# Tuning an antibody against the KBTBD12 BTB domain

The target is the BTB domain of human Kelch repeat and BTB domain-containing protein 12 (KBTBD12). The site combines largely hydrophobic helical surfaces with a loop bearing a tyrosine and an aspartate.

Target sequence: IDVVLTAEGEKFPCHRLVLAAFSPYFKAMFTCGLLECNQREVILYDITAESVSVLLNYMYNAALEINN

Starting antibody Fv: VH: QVQLVQSGAEVKKPGASVKVSCKAFGYTFTRYLIHWVRQAPGQGLEWVGWIIPNNGNTNYAQKFQGRVTMTRDTSISTAYMELSRLRSDDTAVYYCARAEILFLSFDIWGQGTMVTVSS VL: DIQMTQSPSSVSASVGDRVTIACRASESVGIFLNWYQQRPGKAPQLLIYAASILASGVPSRFSGSGSGTDFTLTINSLQPEDFATYYCQQSFDYPLTFGGGTKLEIK

Predicted structure:
Amino acid sequence: IDVVLTAEGEKFPCHRLVLAAFSPYFKAMFTCGLLECNQREVILYDITAESVSVLLNYMYNAALEINN
Amino acid sequence: QVQLVQSGAEVKKPGASVKVSCKAFGYTFTRYLIHWVRQAPGQGLEWVGWIIPNNGNTNYAQKFQGRVTMTRDTSISTAYMELSRLRSDDTAVYYCARAEILFLSFDIWGQGTMVTVSS
Amino acid sequence: DIQMTQSPSSVSASVGDRVTIACRASESVGIFLNWYQQRPGKAPQLLIYAASILASGVPSRFSGSGSGTDFTLTINSLQPEDFATYYCQQSFDYPLTFGGGTKLEIK
Repeated sequence: IDVVLTAEGEKFPCHRLVLAAFSPYFKAMFTCGLLECNQREVILYDITAESVSVLLNYMYNAALEINN
Repeated sequence: QVQLVQSGAEVKKPGASVKVSCKAFGYTFTRYLIHWVRQAPGQGLEWVGWIIPNNGNTNYAQKFQGRVTMTRDTSISTAYMELSRLRSDDTAVYYCARAEILFLSFDIWGQGTMVTVSS
Repeated sequence: DIQMTQSPSSVSASVGDRVTIACRASESVGIFLNWYQQRPGKAPQLLIYAASILASGVPSRFSGSGSGTDFTLTINSLQPEDFATYYCQQSFDYPLTFGGGTKLEIK
């Protein structure tokens, strides 16, 4: 756990590598300079906690499939 | 109410530059990405790039690299796209759009700015 | 670049019909697929994001499905105001790319 997504006050502990592998925004964010790569919390505005859960479930299941 | 309002239509000669503005209303400008998308007359949509208003970082489609510059002024909640060395196939409506960061879906679009490049 | 292919390029249908529009990506985009409606002379409007989630204010007659490379937009019980061009857009990898569009004509 090295980053937290926050939506509607709910916190979602995540891994930067998983986000970068499956999210085009986080790919760009986490491959930039050191200052931008040090963000520990990402606040998501106008995004429901349910939508974040759907995304994370997809991303982590896709990561498991790659290991098979 | 949430909206993006763009600068007016431009007519330019080949070789000139154009700078289109996009002013945000009704939301916190620095919390969302601004993308630029263009549409040539009678054609589909083409992504030009995005800017992160909070820090000014940009990502341009390769075909525009070297000709496009995206900037912003957070004090007036305004994004800009400048396209240089214009040619006739740059004639298009240029849209700015707000995107949320997870899905990069464009939930708010400006009204579009027609840029016509003709000799 | 990920190419997005839409089919059909145009469709003519009657009010009340069910219309299905397909979008195929040249490589997997997971669930990173958005749909837009563009009425003549207007900016596009978001209909669906994440392949299947309706955007706020979009009527329930619109639905999206699919993941990976094959996606479908369905309009149940077509209404006169649905005359427009529909675009899919992948948001998985840069550059972000759109399908060529599907023009829906109401008879």

All structures and outcomes here come from computer prediction, and real binding may differ. Numbering is sequential along each chain; antibody residues are marked VH or VL, and unmarked residues are the target's. Each candidate mutates the template, the best design so far.

## 1. VH I101P and VL F92Y

This pair ranks lower than the starting design, which stays the template. VH Ile101, in CDR-H3, rests against Tyr25 and Leu44, while the backbone of VL Phe92 hydrogen-bonds to Lys27. The candidate cannot be placed reliably on the target, and neither mutation can be blamed alone.

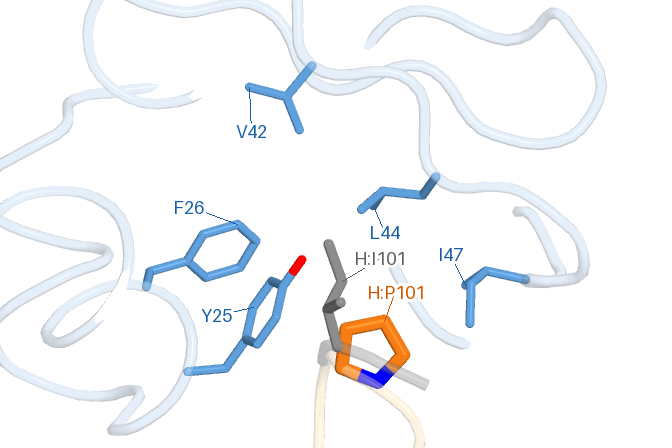
VH I101P near Tyr25 and Leu44, with the old side chain gray, the new one orange and target residues blue. In every panel, a dashed line is a polar contact in that particular model; only those that persist from model to model count as bonds in the text.

## 2. VH R31V and VH L102F

These mutations are predicted to diminish binding and are dropped. VH Arg31 lies against Tyr45, and VH Leu102 nestles among Leu44, Ile47, Val52 and Leu55. Phenylalanine might crowd that hydrophobic pocket, but there is no dependable model of the new complex, and VH R31V could also matter.

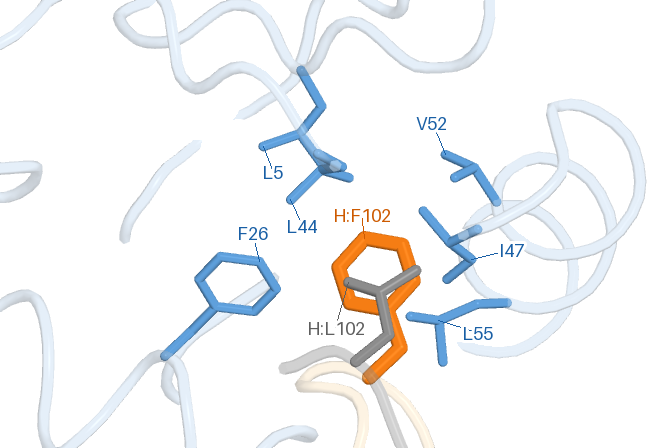
VH L102F among Leu44, Ile47, Val52 and Leu55.

## 3. VH N57D and VL S91V

The ranking hardly moves, so the template stands. In CDR-H2, VH Asn57 grazes Glu36, and aspartate puts a like charge beside it. VL Val91 only brushes Pro24, as serine does. A new salt bridge from VL Asp93 to Lys27 may offset the repulsion.

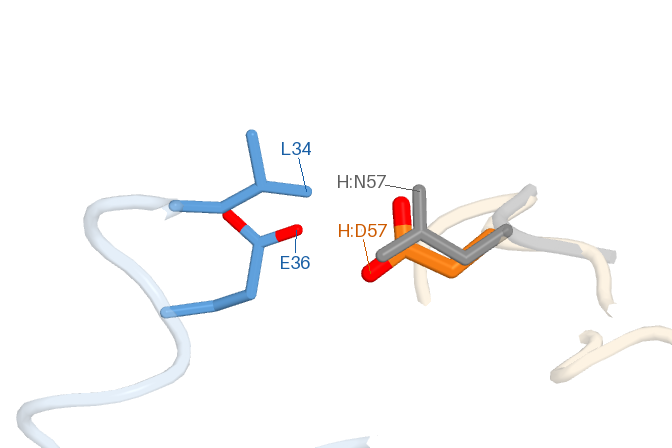
VH N57D near Leu34 and Glu36.

## 4. VH R31L and VL Y94F

This candidate ranks about level with the template and is set aside. VH Leu31 takes over arginine's packing against Tyr45. In CDR-L3, VL Phe94 still meets Pro24 but lacks the hydroxyl that bonds to its backbone. Neither that bond nor the arginine's charge seems essential.

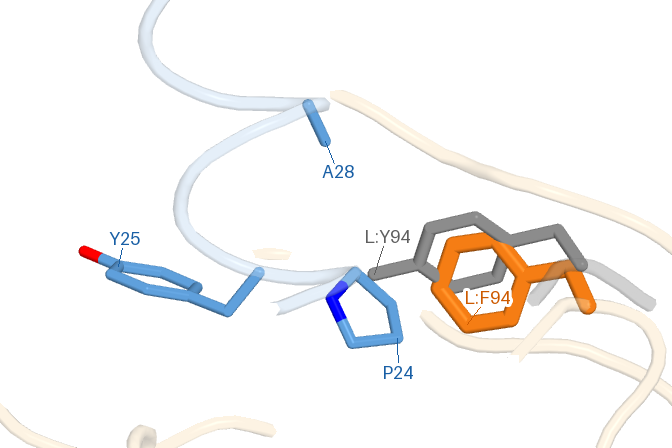
VL Y94F beside Pro24, Tyr25 and Ala28.

## 5. VH I52D, VH N57M and VH I101V

Together these are predicted to boost binding, and the candidate becomes the template. VH Asp52 turns a glancing contact with Tyr25 into a hydrogen bond. VH Met57 lays its flexible, nonpolar chain across Ala28, Met29 and Cys32, where asparagine merely skims Glu36. The shorter VH Val101 keeps Tyr25 but loses Leu44. The CDR-H2 contacts plausibly explain the gain, though no mutation is isolated.

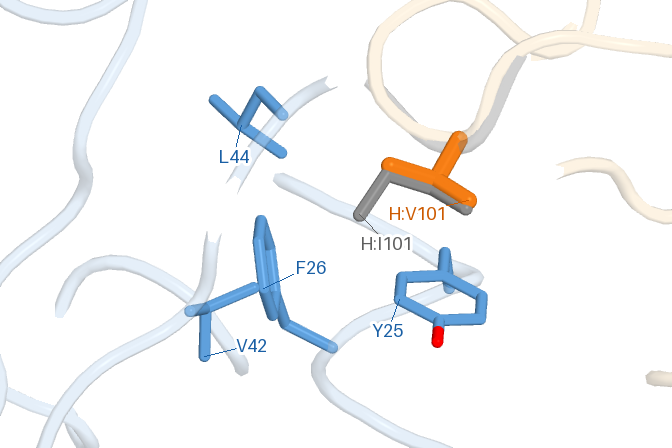
VH I101V near Tyr25 and Leu44.

## 6. VH D52N, VH M57G, VH V101P and VL Y94L

Predicted binding is essentially unchanged, and the template stays. VH Asn52 and VH Gly57 give up the contacts just gained. VH Pro101 still meets Tyr25, and VL Leu94 touches Pro24 without a hydrogen bond. New contacts elsewhere, including a bond from VH Tyr32 to the Tyr45 backbone, may compensate.

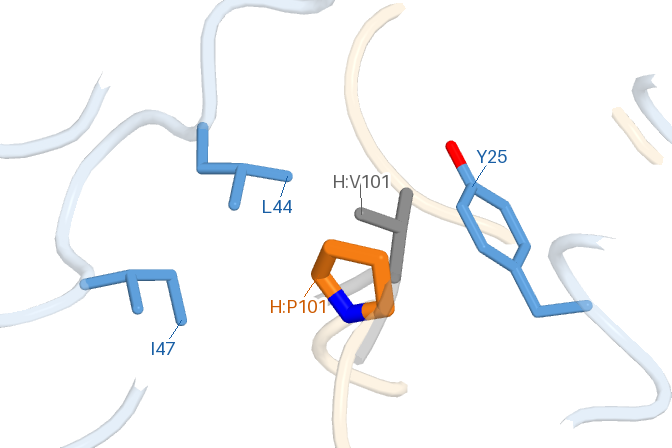
VH V101P with Tyr25, Leu44 and Ile47.

## 7. VH D52N and VH V101P

On their own, these two rank far lower and are discarded. Both alter residues touching Tyr25, and no credible binding arrangement emerges. Comparison with candidate 6 suggests that VH M57G, VL Y94L or both make the pair tolerable.

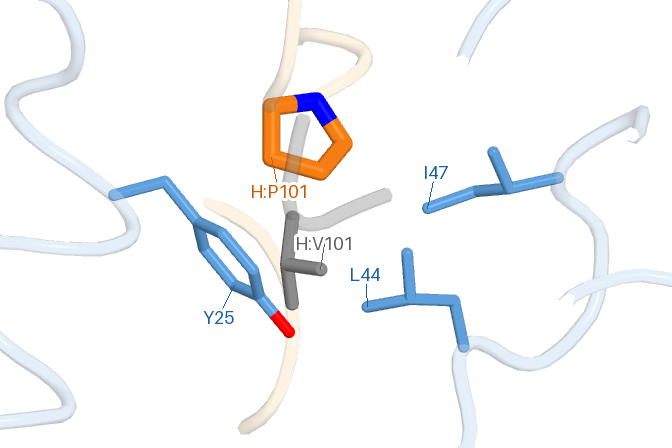
VH V101P near Tyr25, Leu44 and Ile47.

## 8. VH R31V, VH D52K, VH L102T and VL F32V

This set is predicted to diminish binding sharply and is not kept. Lysine replaces the aspartate bonded to Tyr25, small polar threonine replaces the pocket-filling leucine, and valine removes the ring that VL Phe32 lays against Leu55 and Tyr58. Any of these could hurt, as could altering the Tyr45 contact of VH Arg31, but the modelled complex is too uncertain to tell.

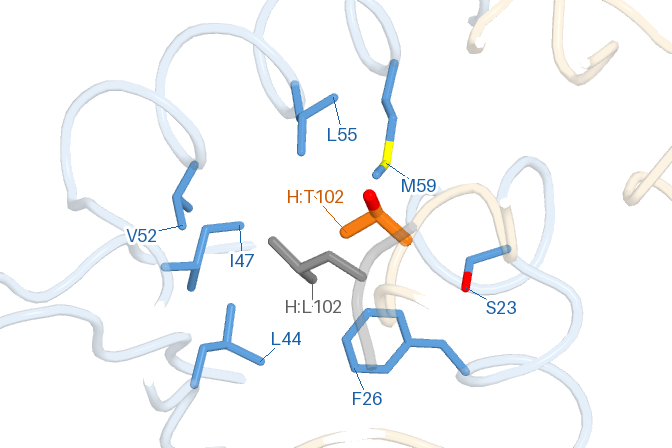
VH L102T among Phe26, Leu44, Ile47, Val52 and Leu55.

## 9. VH N54Y, VH M57G, VH V101P and VL Y94L

The candidate ranks slightly lower, leaving the template in place. VH Tyr54 reaches Glu36 from a previously idle position, VH Pro101 adds Ile47 to its Tyr25 contact, and VL Leu94 stays on Pro24. Losing the methionine's packing and the bond from VH Asp52 to Tyr25 may outweigh those additions.

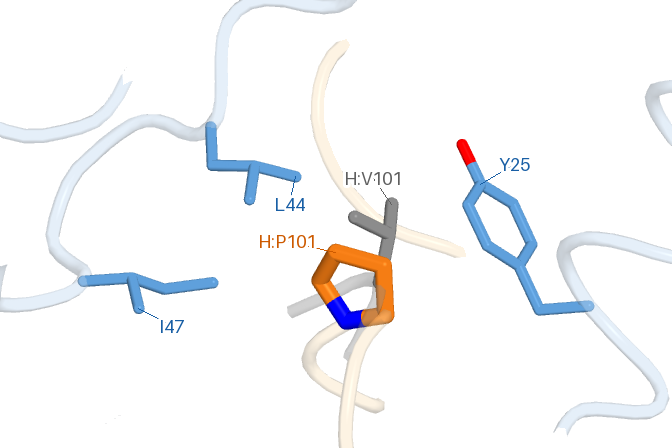
VH V101P beside Tyr25, Leu44 and Ile47.

## 10. VH Y32F and VL I31Y

The pair ranks higher and is carried forward. In CDR-H1, VH Phe32 loses tyrosine's hydrogen bond to Asp46 but lies against both Tyr45 and Asp46, while VH Arg98 gains a salt bridge to Asp46. VL Tyr31 meets Tyr58 as isoleucine does. Giving the carboxylate a charged partner may help, though the two mutations' shares are unknown.

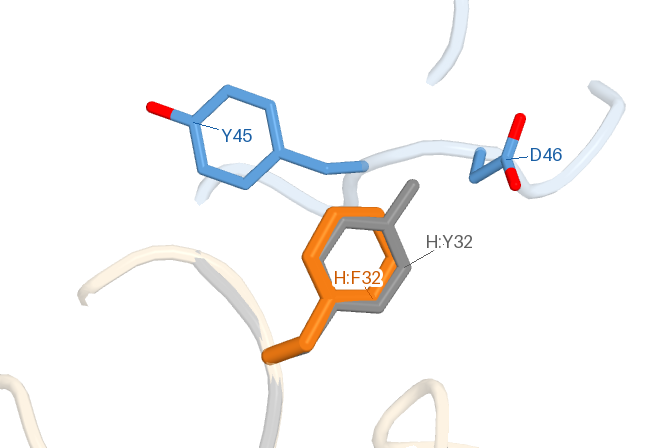
VH Y32F beside Tyr45 and Asp46.

## 11. VH V101P

Alone, this mutation is predicted to diminish binding greatly, so valine stays. VH Val101 leans on Tyr25, whereas the proline version finds no trustworthy placement. Proline restricts the backbone, and in this template it may hold CDR-H3 in an unsuitable shape.

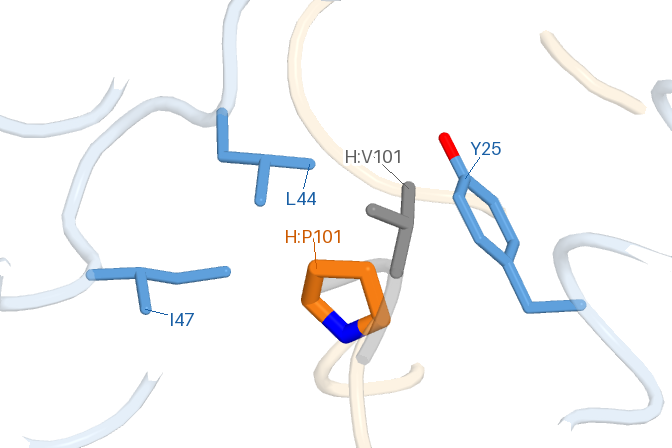
VH V101P alongside Tyr25, Leu44 and Ile47.

## 12. VL Y94L

Leucine ranks higher and joins the template. The hydrogen bond to the Pro24 backbone goes, but packing there remains; VH Trp50 now also reaches Pro24, and VH Met57 reaches Tyr25. Since phenylalanine brings no evident gain in candidate 4, the benefit may come from a smaller side chain letting its neighbours settle closer.

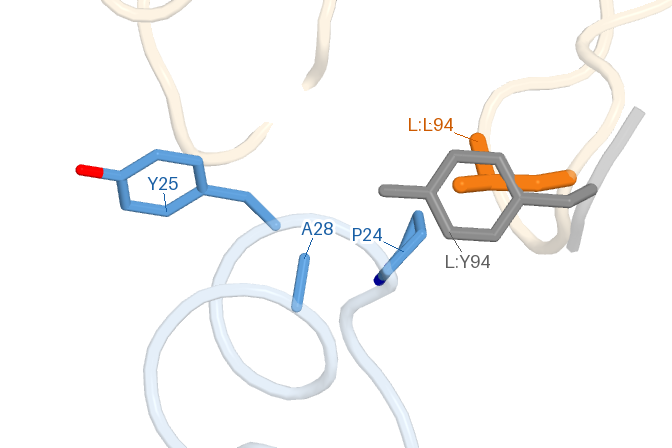
VL Y94L near Pro24, Tyr25 and Ala28.

## 13. VH R31H, VH F32H, VH E100D and VL Y31I

These are predicted to boost binding slightly, and all are kept. Both histidines preserve the earlier packing, and VH His32 adds a hydrogen bond to Asp46. VH Asp100 stays against Ile47, while the restored VL Ile31 meets Leu55 as well as Tyr58. VH Asp107 no longer sits close to Asp46, perhaps easing repulsion. The credit belongs to the group.

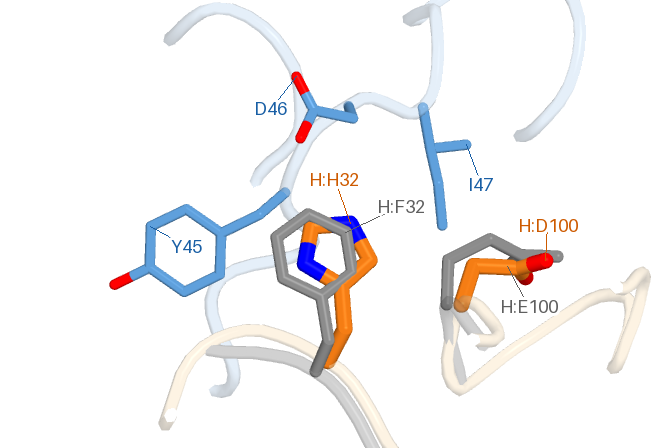
VH F32H and VH E100D with Tyr45, Asp46 and Ile47.

## 14. VH W50L, VH N59F and VH R98N

The trio ranks lower and is left behind. VH Leu50 loses tryptophan's contacts with Pro24 and Tyr25, and neutral VH Asn98 forfeits the salt bridge to Asp46. VH Phe59 sits more fully against Ala28 than asparagine does, apparently too little to cover the losses.

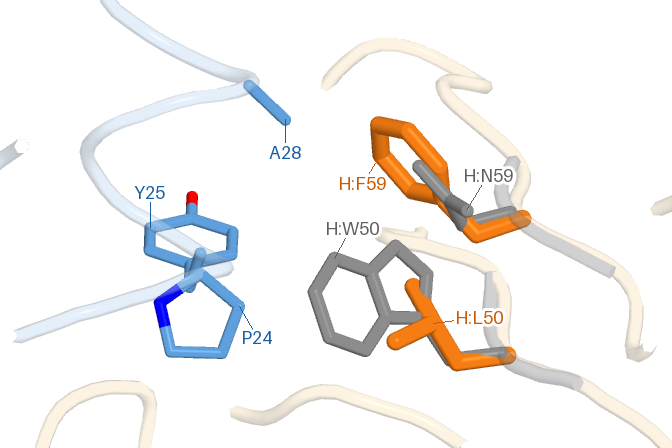
VH W50L and VH N59F near Pro24, Tyr25 and Ala28.

## 15. VH A99S and VL I53L

A slightly higher ranking makes this the template. VH position 99 has no lasting target contact with either side chain, and VL Leu53, in CDR-L2, touches Ser51 just as isoleucine does. The contacts do not explain the gain.

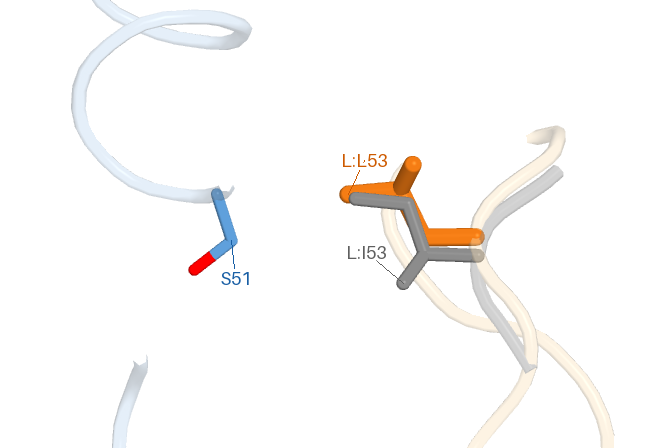
VL I53L beside Ser51.

## 16. VH V101P

Here the mutation is predicted to boost binding, and it is adopted. VH Pro101 reaches Leu44 as well as Tyr25. VH Leu102 trades Ile47 for Leu44, and VH His32 moves its hydrogen bond from Asp46 to the Tyr45 backbone.

The contrast with candidate 11 shows that context matters. Every VH Pro101 candidate with VL Tyr94 lacks a reliable placement, whereas every one with VL Leu94 has one. That leucine may let the interface accommodate a stiffer loop, although other residues differ too.

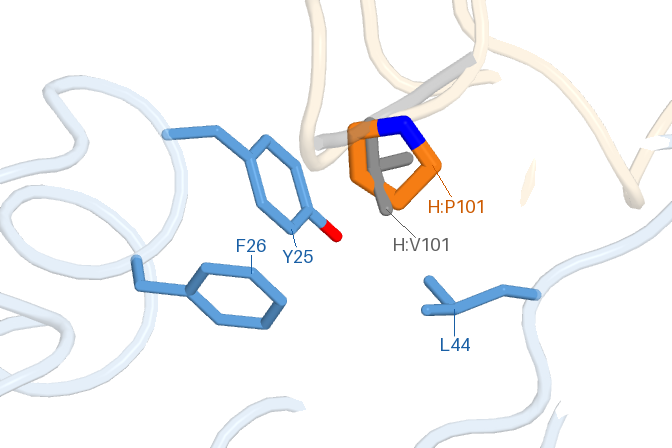
VH V101P with Tyr25, Phe26 and Leu44.

## The resulting design

Candidate 16 is the best overall, ranking far higher than the start, with a confidently modelled interface.

Final sequence: VH: QVQLVQSGAEVKKPGASVKVSCKAFGYTFTHHLIHWVRQAPGQGLEWVGWIDPNNGMTNYAQKFQGRVTMTRDTSISTAYMELSRLRSDDTAVYYCARSDPLFLSFDIWGQGTMVTVSS VL: DIQMTQSPSSVSASVGDRVTIACRASESVGIFLNWYQQRPGKAPQLLIYAASLLASGVPSRFSGSGSGTDFTLTINSLQPEDFATYYCQQSFDLPLTFGGGTKLEIK

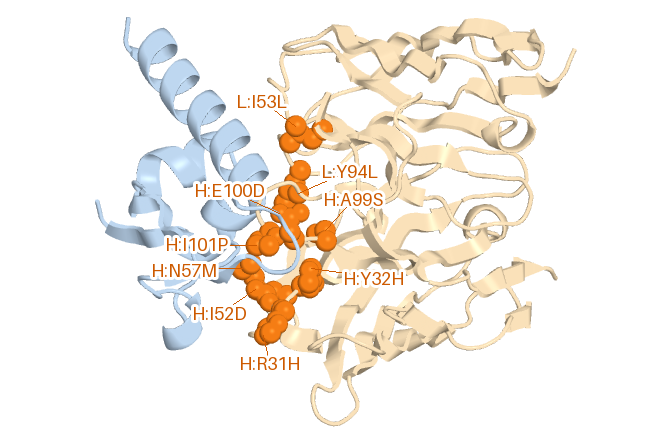
The whole final complex, with the target pale blue, the antibody pale orange and side chains that differ from the start as orange spheres.

## What this target wants

The predictions favor a hydrophobic centre: VH Leu102 and VH Phe103 against the surface around Val52 and Leu55, flanked by VL Ile31 and VL Phe32 on Leu55 and Tyr58. Around Pro24 and Tyr25, they favor the broad ring of VH Trp50, a hydrogen-bond acceptor at VH 52, methionine at VH 57 and leucine over tyrosine at VL 94. The Tyr45–Asp46 loop suits a ring at VH 32 and a positive charge at VH 98.

Replacing VH Leu102 with a bulkier or polar residue, or removing VH Trp50 and VH Arg98, looks unfavorable, though that evidence comes from combined mutations. Proline at VH 101 is favored only in a suitable setting, and the predictions argue against pairing it with VL Tyr94.